# A minibinder against the Arenimonas fontis DUF4352 protein

A leucine on one strand of the target offered both its backbone for hydrogen bonding and its side chain for packing. That target was the DUF4352 domain-containing protein from Arenimonas fontis, and its partner was a 73-residue minibinder.

Target sequence: MARTRGFAVTGASYGYDTHPQTGQRRPYLDIEFRNESQLDIERLWVQVTLRSGGEPWLAQVFNFPVSGGLAAGAEGSARLTPQPGSDWDMKAPPEGQAVRAEVVPFALRTKSAETLLLEGALRPDLADKLPLE

Starting binder: MRRRDFKLLPKSPEEQIPARRRLIQLIAGVLPDEEVIVAYNKHRPGKPPRRIWMRFYRREDGYLVVRFSREPP

Structure prediction before any mutation:
Amino acid sequence: MARTRGFAVTGASYGYDTHPQTGQRRPYLDIEFRNESQLDIERLWVQVTLRSGGEPWLAQVFNFPVSGGLAAGAEGSARLTPQPGSDWDMKAPPEGQAVRAEVVPFALRTKSAETLLLEGALRPDLADKLPLE
Amino acid sequence: MRRRDFKLLPKSPEEQIPARRRLIQLIAGVLPDEEVIVAYNKHRPGKPPRRIWMRFYRREDGYLVVRFSREPP
């Protein structure tokens, strides 16, 4: 019997931090997830698609360490913010519409340094973005 | 363990589309007692293509592992 389920994104919310002194608004994406595997996870790869008004706006792969690791069965969260100069940093969403995120995990790295692919999430547009090193 | 070797050598960025579709099919077909080696031409904007090798195999628990190399395995 193969274990095909191993990792779930359980929440994603798009919001803004407002600088208390300047009033500048900076977007963030909070994601929540659960390690449904028996593995200790050190790093996660996700494809994020940001939609505004139902239309795709931006899509980007993020990879990030899970701070302190994510033990088997544990829940975790991460806050993603725009990298300086990226499209997410430089572009405004289409006017007057809420931003929603679709977050699809597709690879993870274990504490033993193995890189695993989450087969149910693999799509052709991710093949060139698989962890190369 | 059974080894299968493939070459997915797109000559241009446009040819990467069908090559990527083929790659996903190969990944999905990896069996528990099998390893699949794929030589792939990776295209990057403004740079010459780079040959890489991807090795796919399954762990005993069923998870699919990928390893990358700049040299043939």
């Amino acid at each position: 019997m193969a274990r095909t389920r191993g990792f779930a994104v359980t929440g994603a919310s798009y919001g803004y931090d407002t600088h208390p002194q300047t009033g500048q608004r900076r977007p963030y994406l909070d994601i929540e997830f659960r390690n449904e595997s028996q593995l200790d996870i050190e790093r996660l790869w996700v494809q994020v698609t940001l939609r505004s008004g139902g239309e795709p706006w931006l899509a980007q792969v993020f990879n990030f360490p899970v701070s302190g690791g994510l033990a088997a069965g544990a829940e975790g969260s991460a806050r993603l913010t725009p990298q300086p100069g990226s499209d997410w940093d430089m572009k405004a969403p289409p006017e007057g519409q809420a931003v929603r995120a679709e977050v699809v995990p597709f690879a993870l790295r274990t504490k033993s340094a193995e890189t695993l692919l989450l087969e149910g999430a693999l799509r052709p547009d991710l093949a060139d973005k698989l962890p190369l090193e | 363990m059974r080894r299968r070797d493939f070459k997915l050598l797109p000559k241009s960025p446009e040819e990467q589309i069908p090559a990527r579709r083929r790659l996903i099919q190969l990944i999905a077909g990896v069996l528990p007692d099998e390893e699949v080696i794929v030589a792939y031409n990776k295209h990057r904007p403004g740079k010459p293509p780079r040959r890489i090798w991807m090795r796919f195999y399954r762990r005993e628990d069923g998870y699919l592992v990928v390893r990358f190399s700049r040299e043939p395995p």

Nothing here was measured experimentally; all structures and binding effects are computational predictions.

The leucine was L117. Binder strand 4 paired with it and T115, helix 1 lay against R123 through D128, and the binder's sheet met the target's tail, P131 through E133. Residues numbered above 100 are the target's, and the rest are the binder's unless stated. Each variant was built from and compared with the reference, the best design up to that point.

## Helix 1 and the sheet

The first variant was R20Y/Y57R/L64F. R20 had packed against A127 and formed a salt bridge with D128, Y57 had grazed E114, and L64 had paired with L117 and touched E119. Should these mutations be adopted, the target would be held far more weakly, according to the prediction. Y20 lay against R123, P124, A127 and L130, while F64 kept only its backbone bond. Losing the charge pairs of R20 with D128 and R58 with E119 may have contributed.

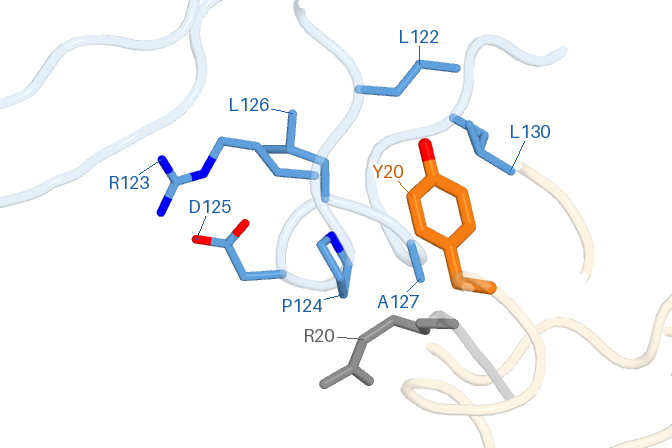
R20Y near target R123, P124, A127 and L130, with the old side chain gray, the new one orange and target residues blue. Dashes in these pictures mark polar contacts in a single prediction; the text follows the consensus of the predictions, so the two can differ.

In Y57F/Y63A/F68Y, the biggest size change fell on Y63, which had hydrogen-bonded to the backbone of target R5 and rested on target L39 and L116. F68 had covered P131 and L132. Honestly, this mutant looked like a step backward in the model. The binder shifted, A63 retained only L116, and Y68 bonded to the P131 backbone. That bond perhaps could not repay the missing ring at 63.

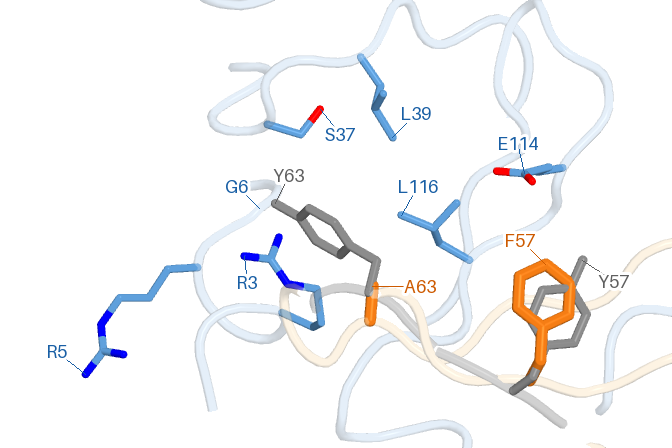
Y63A and Y57F beside target R5, L39, E114 and L116.

K7E/K42L/I52V altered K7, which had no lasting target contact, and two sheet residues that had leaned on L132. What happened to predicted binding was that it stayed about level. L42 only brushed L132, and neither E7 nor V52 engaged the target, suggesting that these side chains had contributed little.

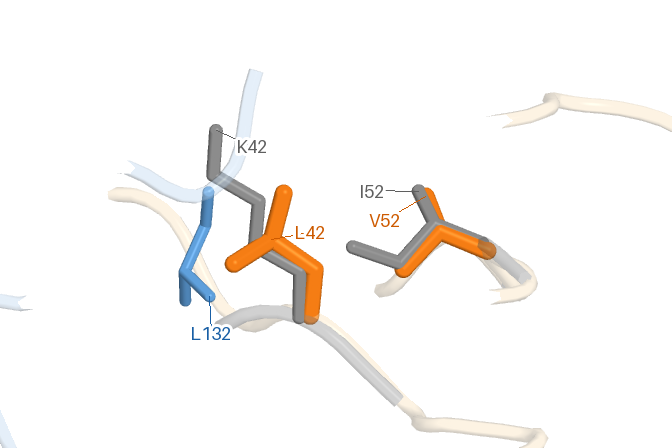
K42L and I52V near target L132, with the old binder overlaid on the new pose.

R59D/L64Y/F68L reversed the charge that had paired with E114 and replaced strand 4 residues lying on L117 and the tail. Versus the reference, it was predicted to bind about equally well. In a shifted pose, D59 lost the salt bridge, Y64 reached L122, L68 met E133, and R20 bonded to L130 and E133. Gains and losses may have cancelled.

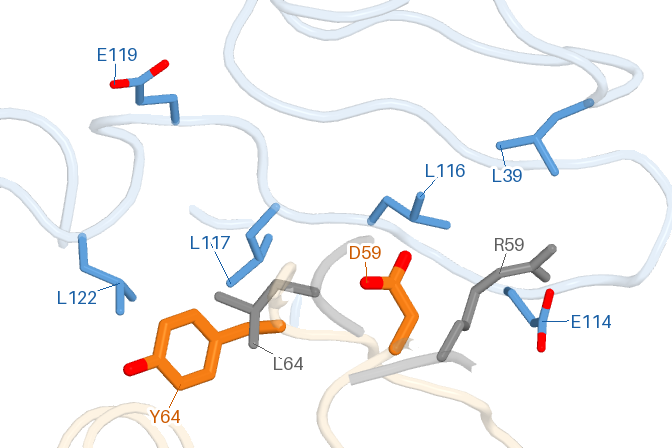
L64Y and R59D with target E114, L116, L117 and L122.

Q16E/R20S/R21L lay wholly in helix 1, where Q16 had grazed D128, R20 had paired with it, and R21 had rested on P124. Following these mutations, the modelled binder bound more weakly. S20 touched P124, L21 hardly did, and E16 lost contact. Removing two positive charges and adding a negative one near D128 probably made a poorer electrostatic match.

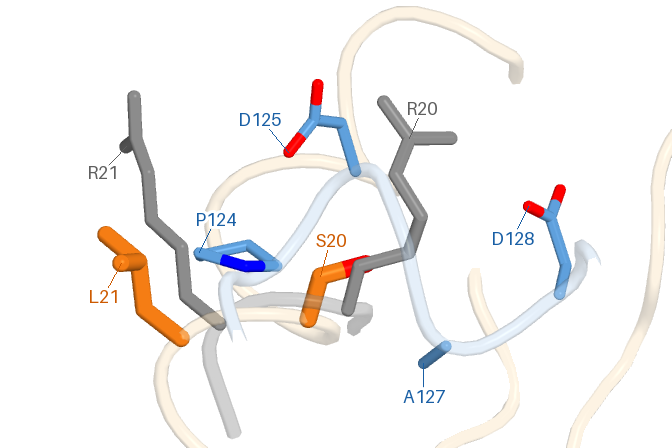
R20S and R21L facing target P124, A127 and D128.

Y40F/Y63F/L64A removed the hydroxyls from tyrosines that had bonded to D128 and target R5, and shortened the leucine against L117. Should it be adopted, a far weaker hold would be expected. F40 settled on L132, and F63 on target R5, S37, L116 and L118, both without hydrogen bonds. A64 kept the strand pairing but no longer packed against L117. The strand 4 losses were a plausible cause, though none was tested alone.

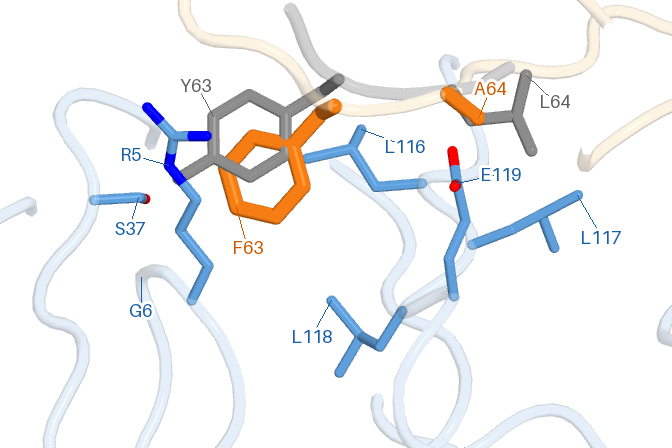
Y63F and L64A among target R5, L116, L117 and E119.

A28I/F68R/R70I changed an alanine that had skimmed E119, the ring on P131 and L132, and an arginine paired with E133. Honestly, the prediction looked like a wash. I28 found L122, I70 left the interface, and R68 lay along L132 and E133. Its positive charge near the acidic tail may have stood in for that of R70.

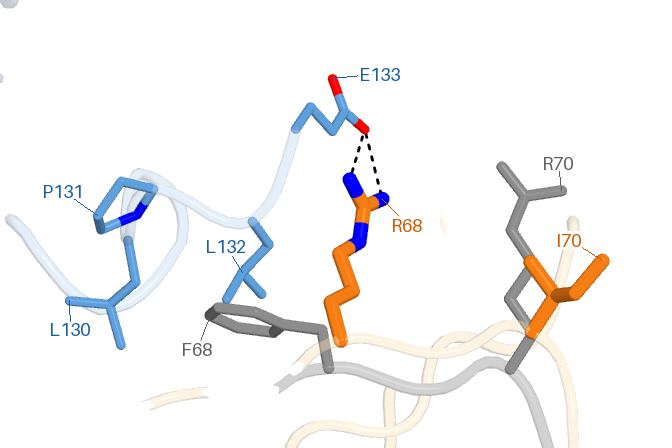
F68R and R70I by target P131, L132 and E133.

R20L/A28H/Y40N replaced the two residues that had bonded to D128, along with the alanine near E119. Computed binding essentially stayed put, although the binder moved. L20 met target Q47, F106 and L130, H28 bonded to the L122 backbone, and N40 lost contact. Binder L8 and L9 reached target W45, V61 and F106, so new hydrophobic packing may have offset the lost polar bonds.

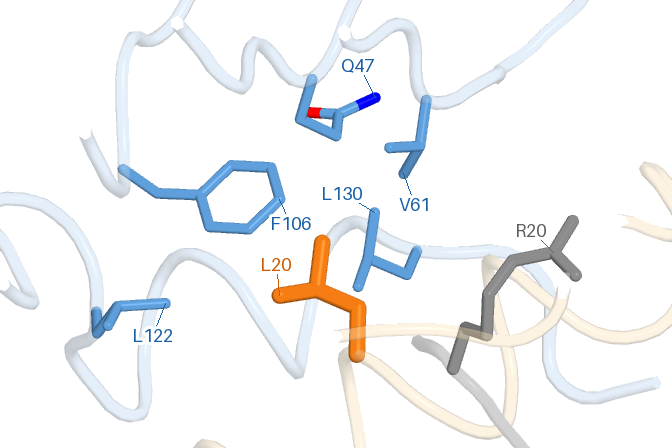
R20L with target Q47, F106 and L130, the old binder superimposed on the new pose.

## The paired strand and its flanks

I27S/Y63K/L64K put polar side chains where I27 and L64 had covered L117 and Y63 had covered L116. Versus the reference, it was predicted to bind far worse. No reliable arrangement of the complex emerged, so new contacts could not be assigned. Stripping so much hydrophobic surface from around the paired strand was a likely cause.

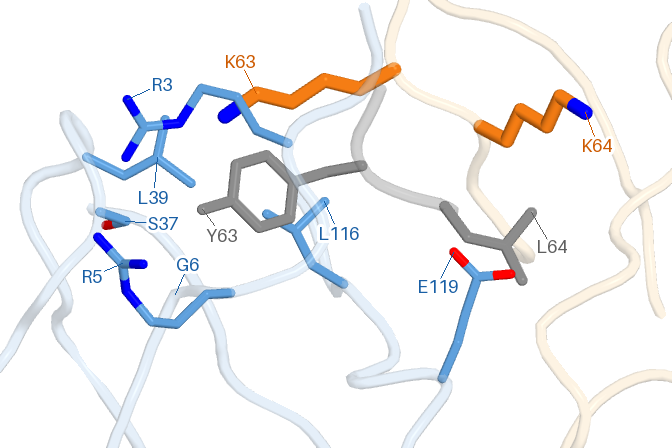
Y63K and L64K overlaid on the earlier pose, near target R5, L39, L116 and E119.

I24L/Y63D/R67Q changed residues that had respectively touched R123, lain between target R5, L39 and L116, and grazed E114. Following these mutations, predicted binding was far weaker. L24 gained L122, A127 and L130, but D63 kept only L116 and Q67 made no lasting contact. A short, charged aspartate probably suited the leucine patch poorly.

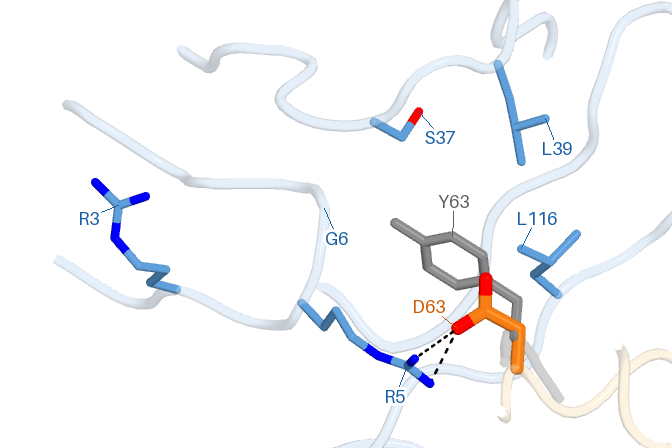
Y63D next to target R5, L39 and L116.

R59M/L64M/F68M placed methionines at positions that had engaged E114, L117 and the tail. Should they be adopted, the modelled grip would be far looser. They touched target L39, L117 and L132 respectively, but the salt bridges to E114 and E119 vanished, and I27 and F56 came off L117. Flexible nonpolar chains apparently did not make up for these combined losses.

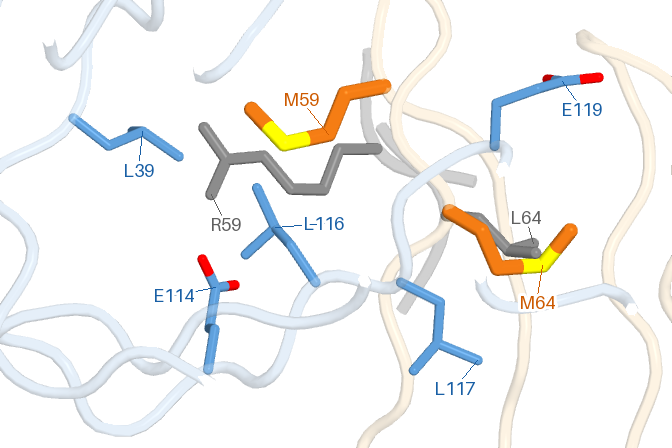
L64M and R59M with target L39, E114 and L117.

R20I/A28E/R59T removed the arginines paired with D128 and E114 and put an acid where alanine had skimmed E119. Honestly, this looked like a long step backward in the prediction. The binder shifted, I20 and T59 held no steady contacts, and E28 only brushed L122. The swing toward negative charge probably disfavored this acidic surface.

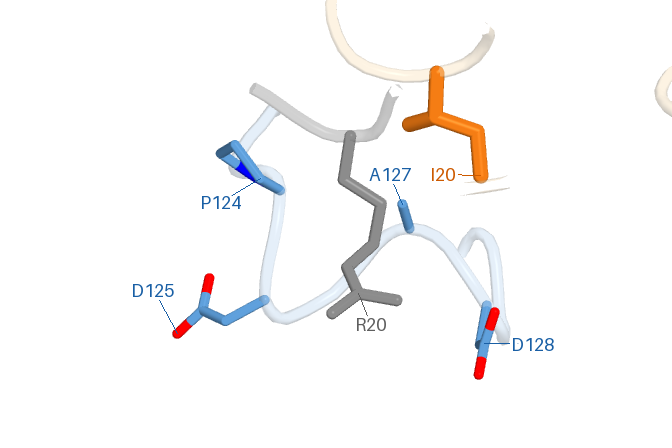
R20I opposite target P124, A127 and D128.

K42P/R59K/L64F changed residues that had contacted L132, E114 and L117, in that order. What happened to computed binding was that it went down. P42 touched E133, K59 kept the salt bridge, and F64 added L122, but F56, V66 and F68 each lost some packing. Proline lacks a backbone hydrogen-bond donor and may have unsettled strand 2.

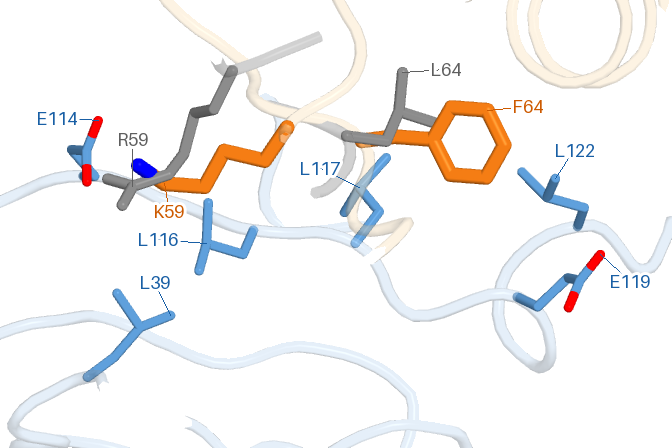
L64F and R59K alongside target E114, L116, L117 and L122.

## The helix face from L122 to L132

I27V/G29S/K42L trimmed the isoleucine on L117, replaced a helix glycine with no target contact, and exchanged the lysine on L132. Versus the reference, still the starting design, it was predicted to bind better, and all three mutations were carried forward. V27 lightly touched L117 and L122, S29 stayed off the interface, and L42 met E133. I24 gained L122 and L130, and R20 gained L132, while the R58 bridge to E119 proved dispensable here. The helix may have seated better, with serine perhaps steadying it relative to glycine.

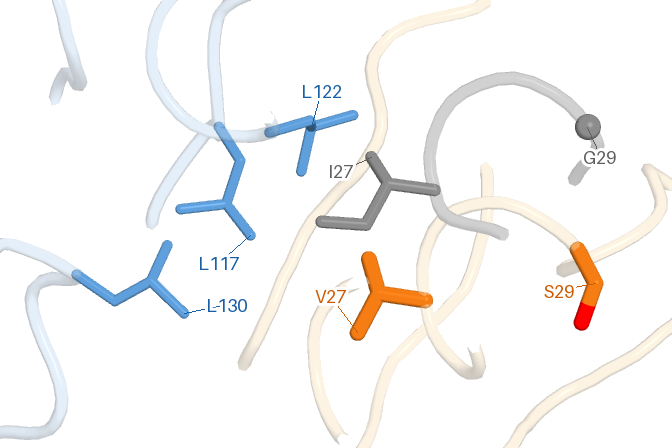
I27V and G29S with target L117, L122 and L130.

Next came I24V/Y40F/L64R. In the new reference, I24 had packed against L122, A127 and L130, Y40 against L132, and L64 against L117 and L122. Following these mutations, the binder was predicted to bind more strongly, and it became the reference. V24 kept L122 and A127, F40 kept L132, and R64 preserved the strand pairing while lying on L122. L23 gained L130, V27 settled on L117, and R20 bonded to the A127 backbone. The smaller valine may have let the helix fit more closely, but no mutation could be credited alone.

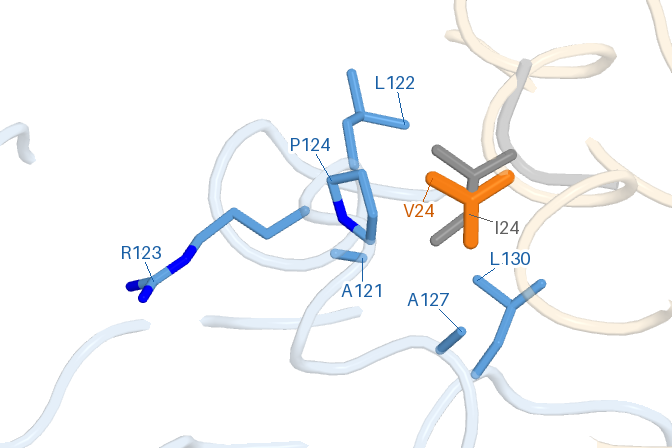
I24V amid target L122, A127 and L130.

R20Q/Y57W/V65L changed the arginine that now bonded to the backbones of A127, D128 and L130, a tyrosine bonded to E114, and a valine on E114 and L116. Should it be adopted, the target would be expected to be held far more weakly. The binder could not be placed with confidence. Glutamine may have been unable to reproduce arginine's bonds, or the larger sheet residues may have crowded E114.

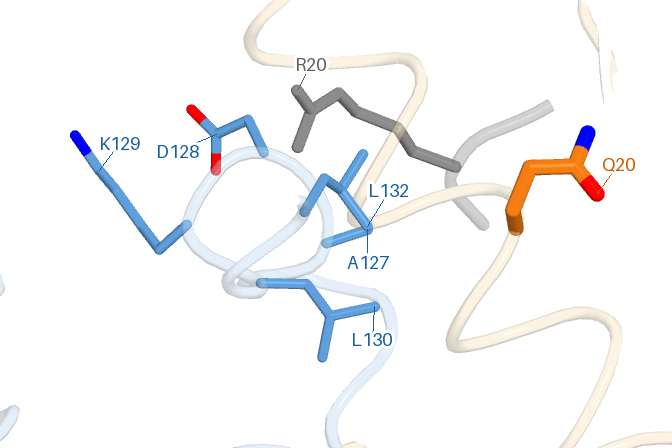
R20Q superimposed on the earlier pose, by target A127, D128 and L130.

## The target's tail and the strand around E114

In R21F/L23H/R50D, the original residues had respectively skimmed P124 and A127, packed against L130 and L132, and formed a salt bridge with E133. Honestly, the computed result looked like a major setback. Its pose was too uncertain for contacts to be read. A polar histidine among leucines and an aspartate facing E133 were both plausible causes.

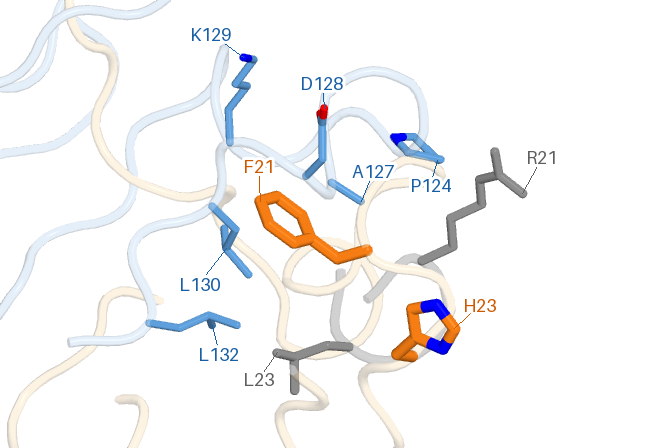
R21F and L23H placed on the earlier pose, near target P124, A127, L130 and L132.

F40M/V65A/R67I replaced the ring on L132, the valine on E114 and L116, and an arginine that had bonded to the S112 backbone while lying along A113 and E114. Predicted binding went down. M40 still touched L132, but A65 only grazed the target strand, I67 kept just E114, and L23 left L130. Thinner contact along strand 4 probably contributed.

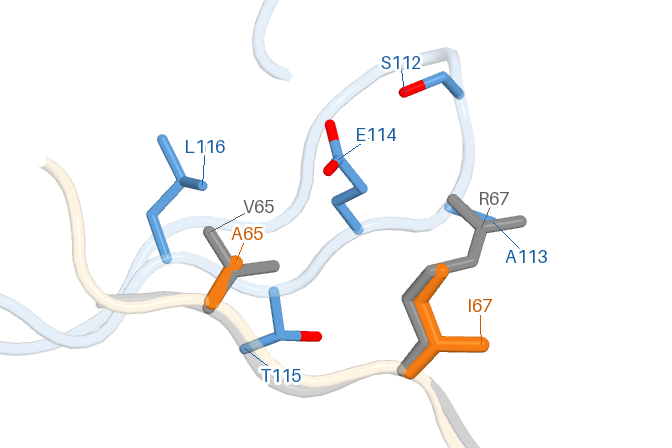
R67I and V65A along target S112 through L116.

R20I/L42V/R59S shortened the arginine bonded to A127, D128 and L130, the leucine on L132 and E133, and the arginine engaging target L39 and E114. Versus the reference, it was predicted to bind far worse, and it yielded no trustworthy pose. Isoleucine's side chain cannot donate hydrogen bonds and serine cannot form a salt bridge, so polar anchors on both sides of the site were probably lost.

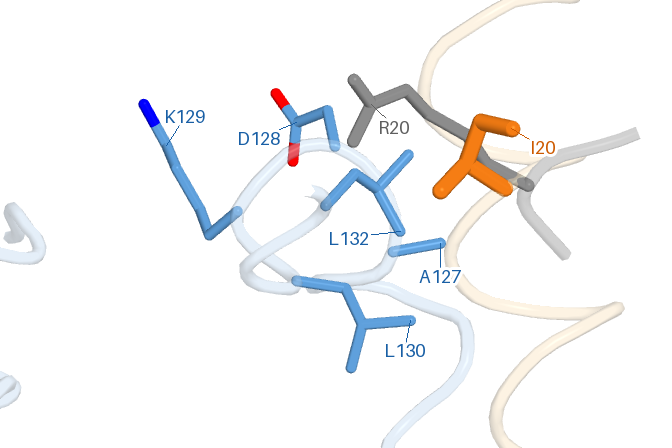
R20I overlaid on the earlier pose, with target A127, D128, L130 and L132.

## The interface as a whole

The best design carried I24V/I27V/G29S/Y40F/K42L/L64R. It was predicted to bind far better than the start, and its interface was modelled with confidence.

Final binder: MRRRDFKLLPKSPEEQIPARRRLVQLVASVLPDEEVIVAFNLHRPGKPPRRIWMRFYRREDGYRVVRFSREPP

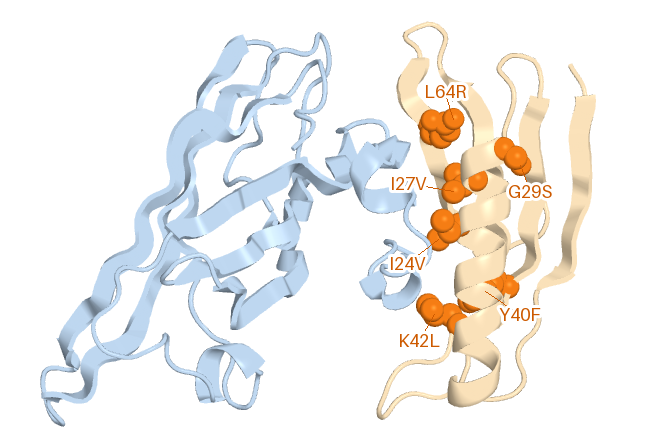
The final complex, with the target pale blue, the binder pale orange and side chains that differ from the start as orange spheres.

The predictions favored a strand paired with T115 and L117 through binder positions 66 and 64, with tyrosine at 63, valines at 65 and 66, and arginine at 67. Every variant that replaced Y63 fared worse, although always alongside other mutations. Position 64 did not have to be hydrophobic, since arginine could lie against L122.

On the helix, the predictions favored arginine at 20 to bond with the target backbone, leucine at 23, and compact valines at 24 and 27 against L122 and L117. Nonpolar F40, L42, I52 and F68 surrounded L132, though position 68 tolerated some substitutions. At the rim, R44 and R50 complemented E133, and R59 complemented E114.

Because mutations came in groups, the cautions remain inferences. The predictions argued against small or charged residues at 63, proline in strand 2, a polar residue at 23, and stripping several positive charges opposite the target's acids. Replacing R20 was tolerated only when the binder moved and found other packing.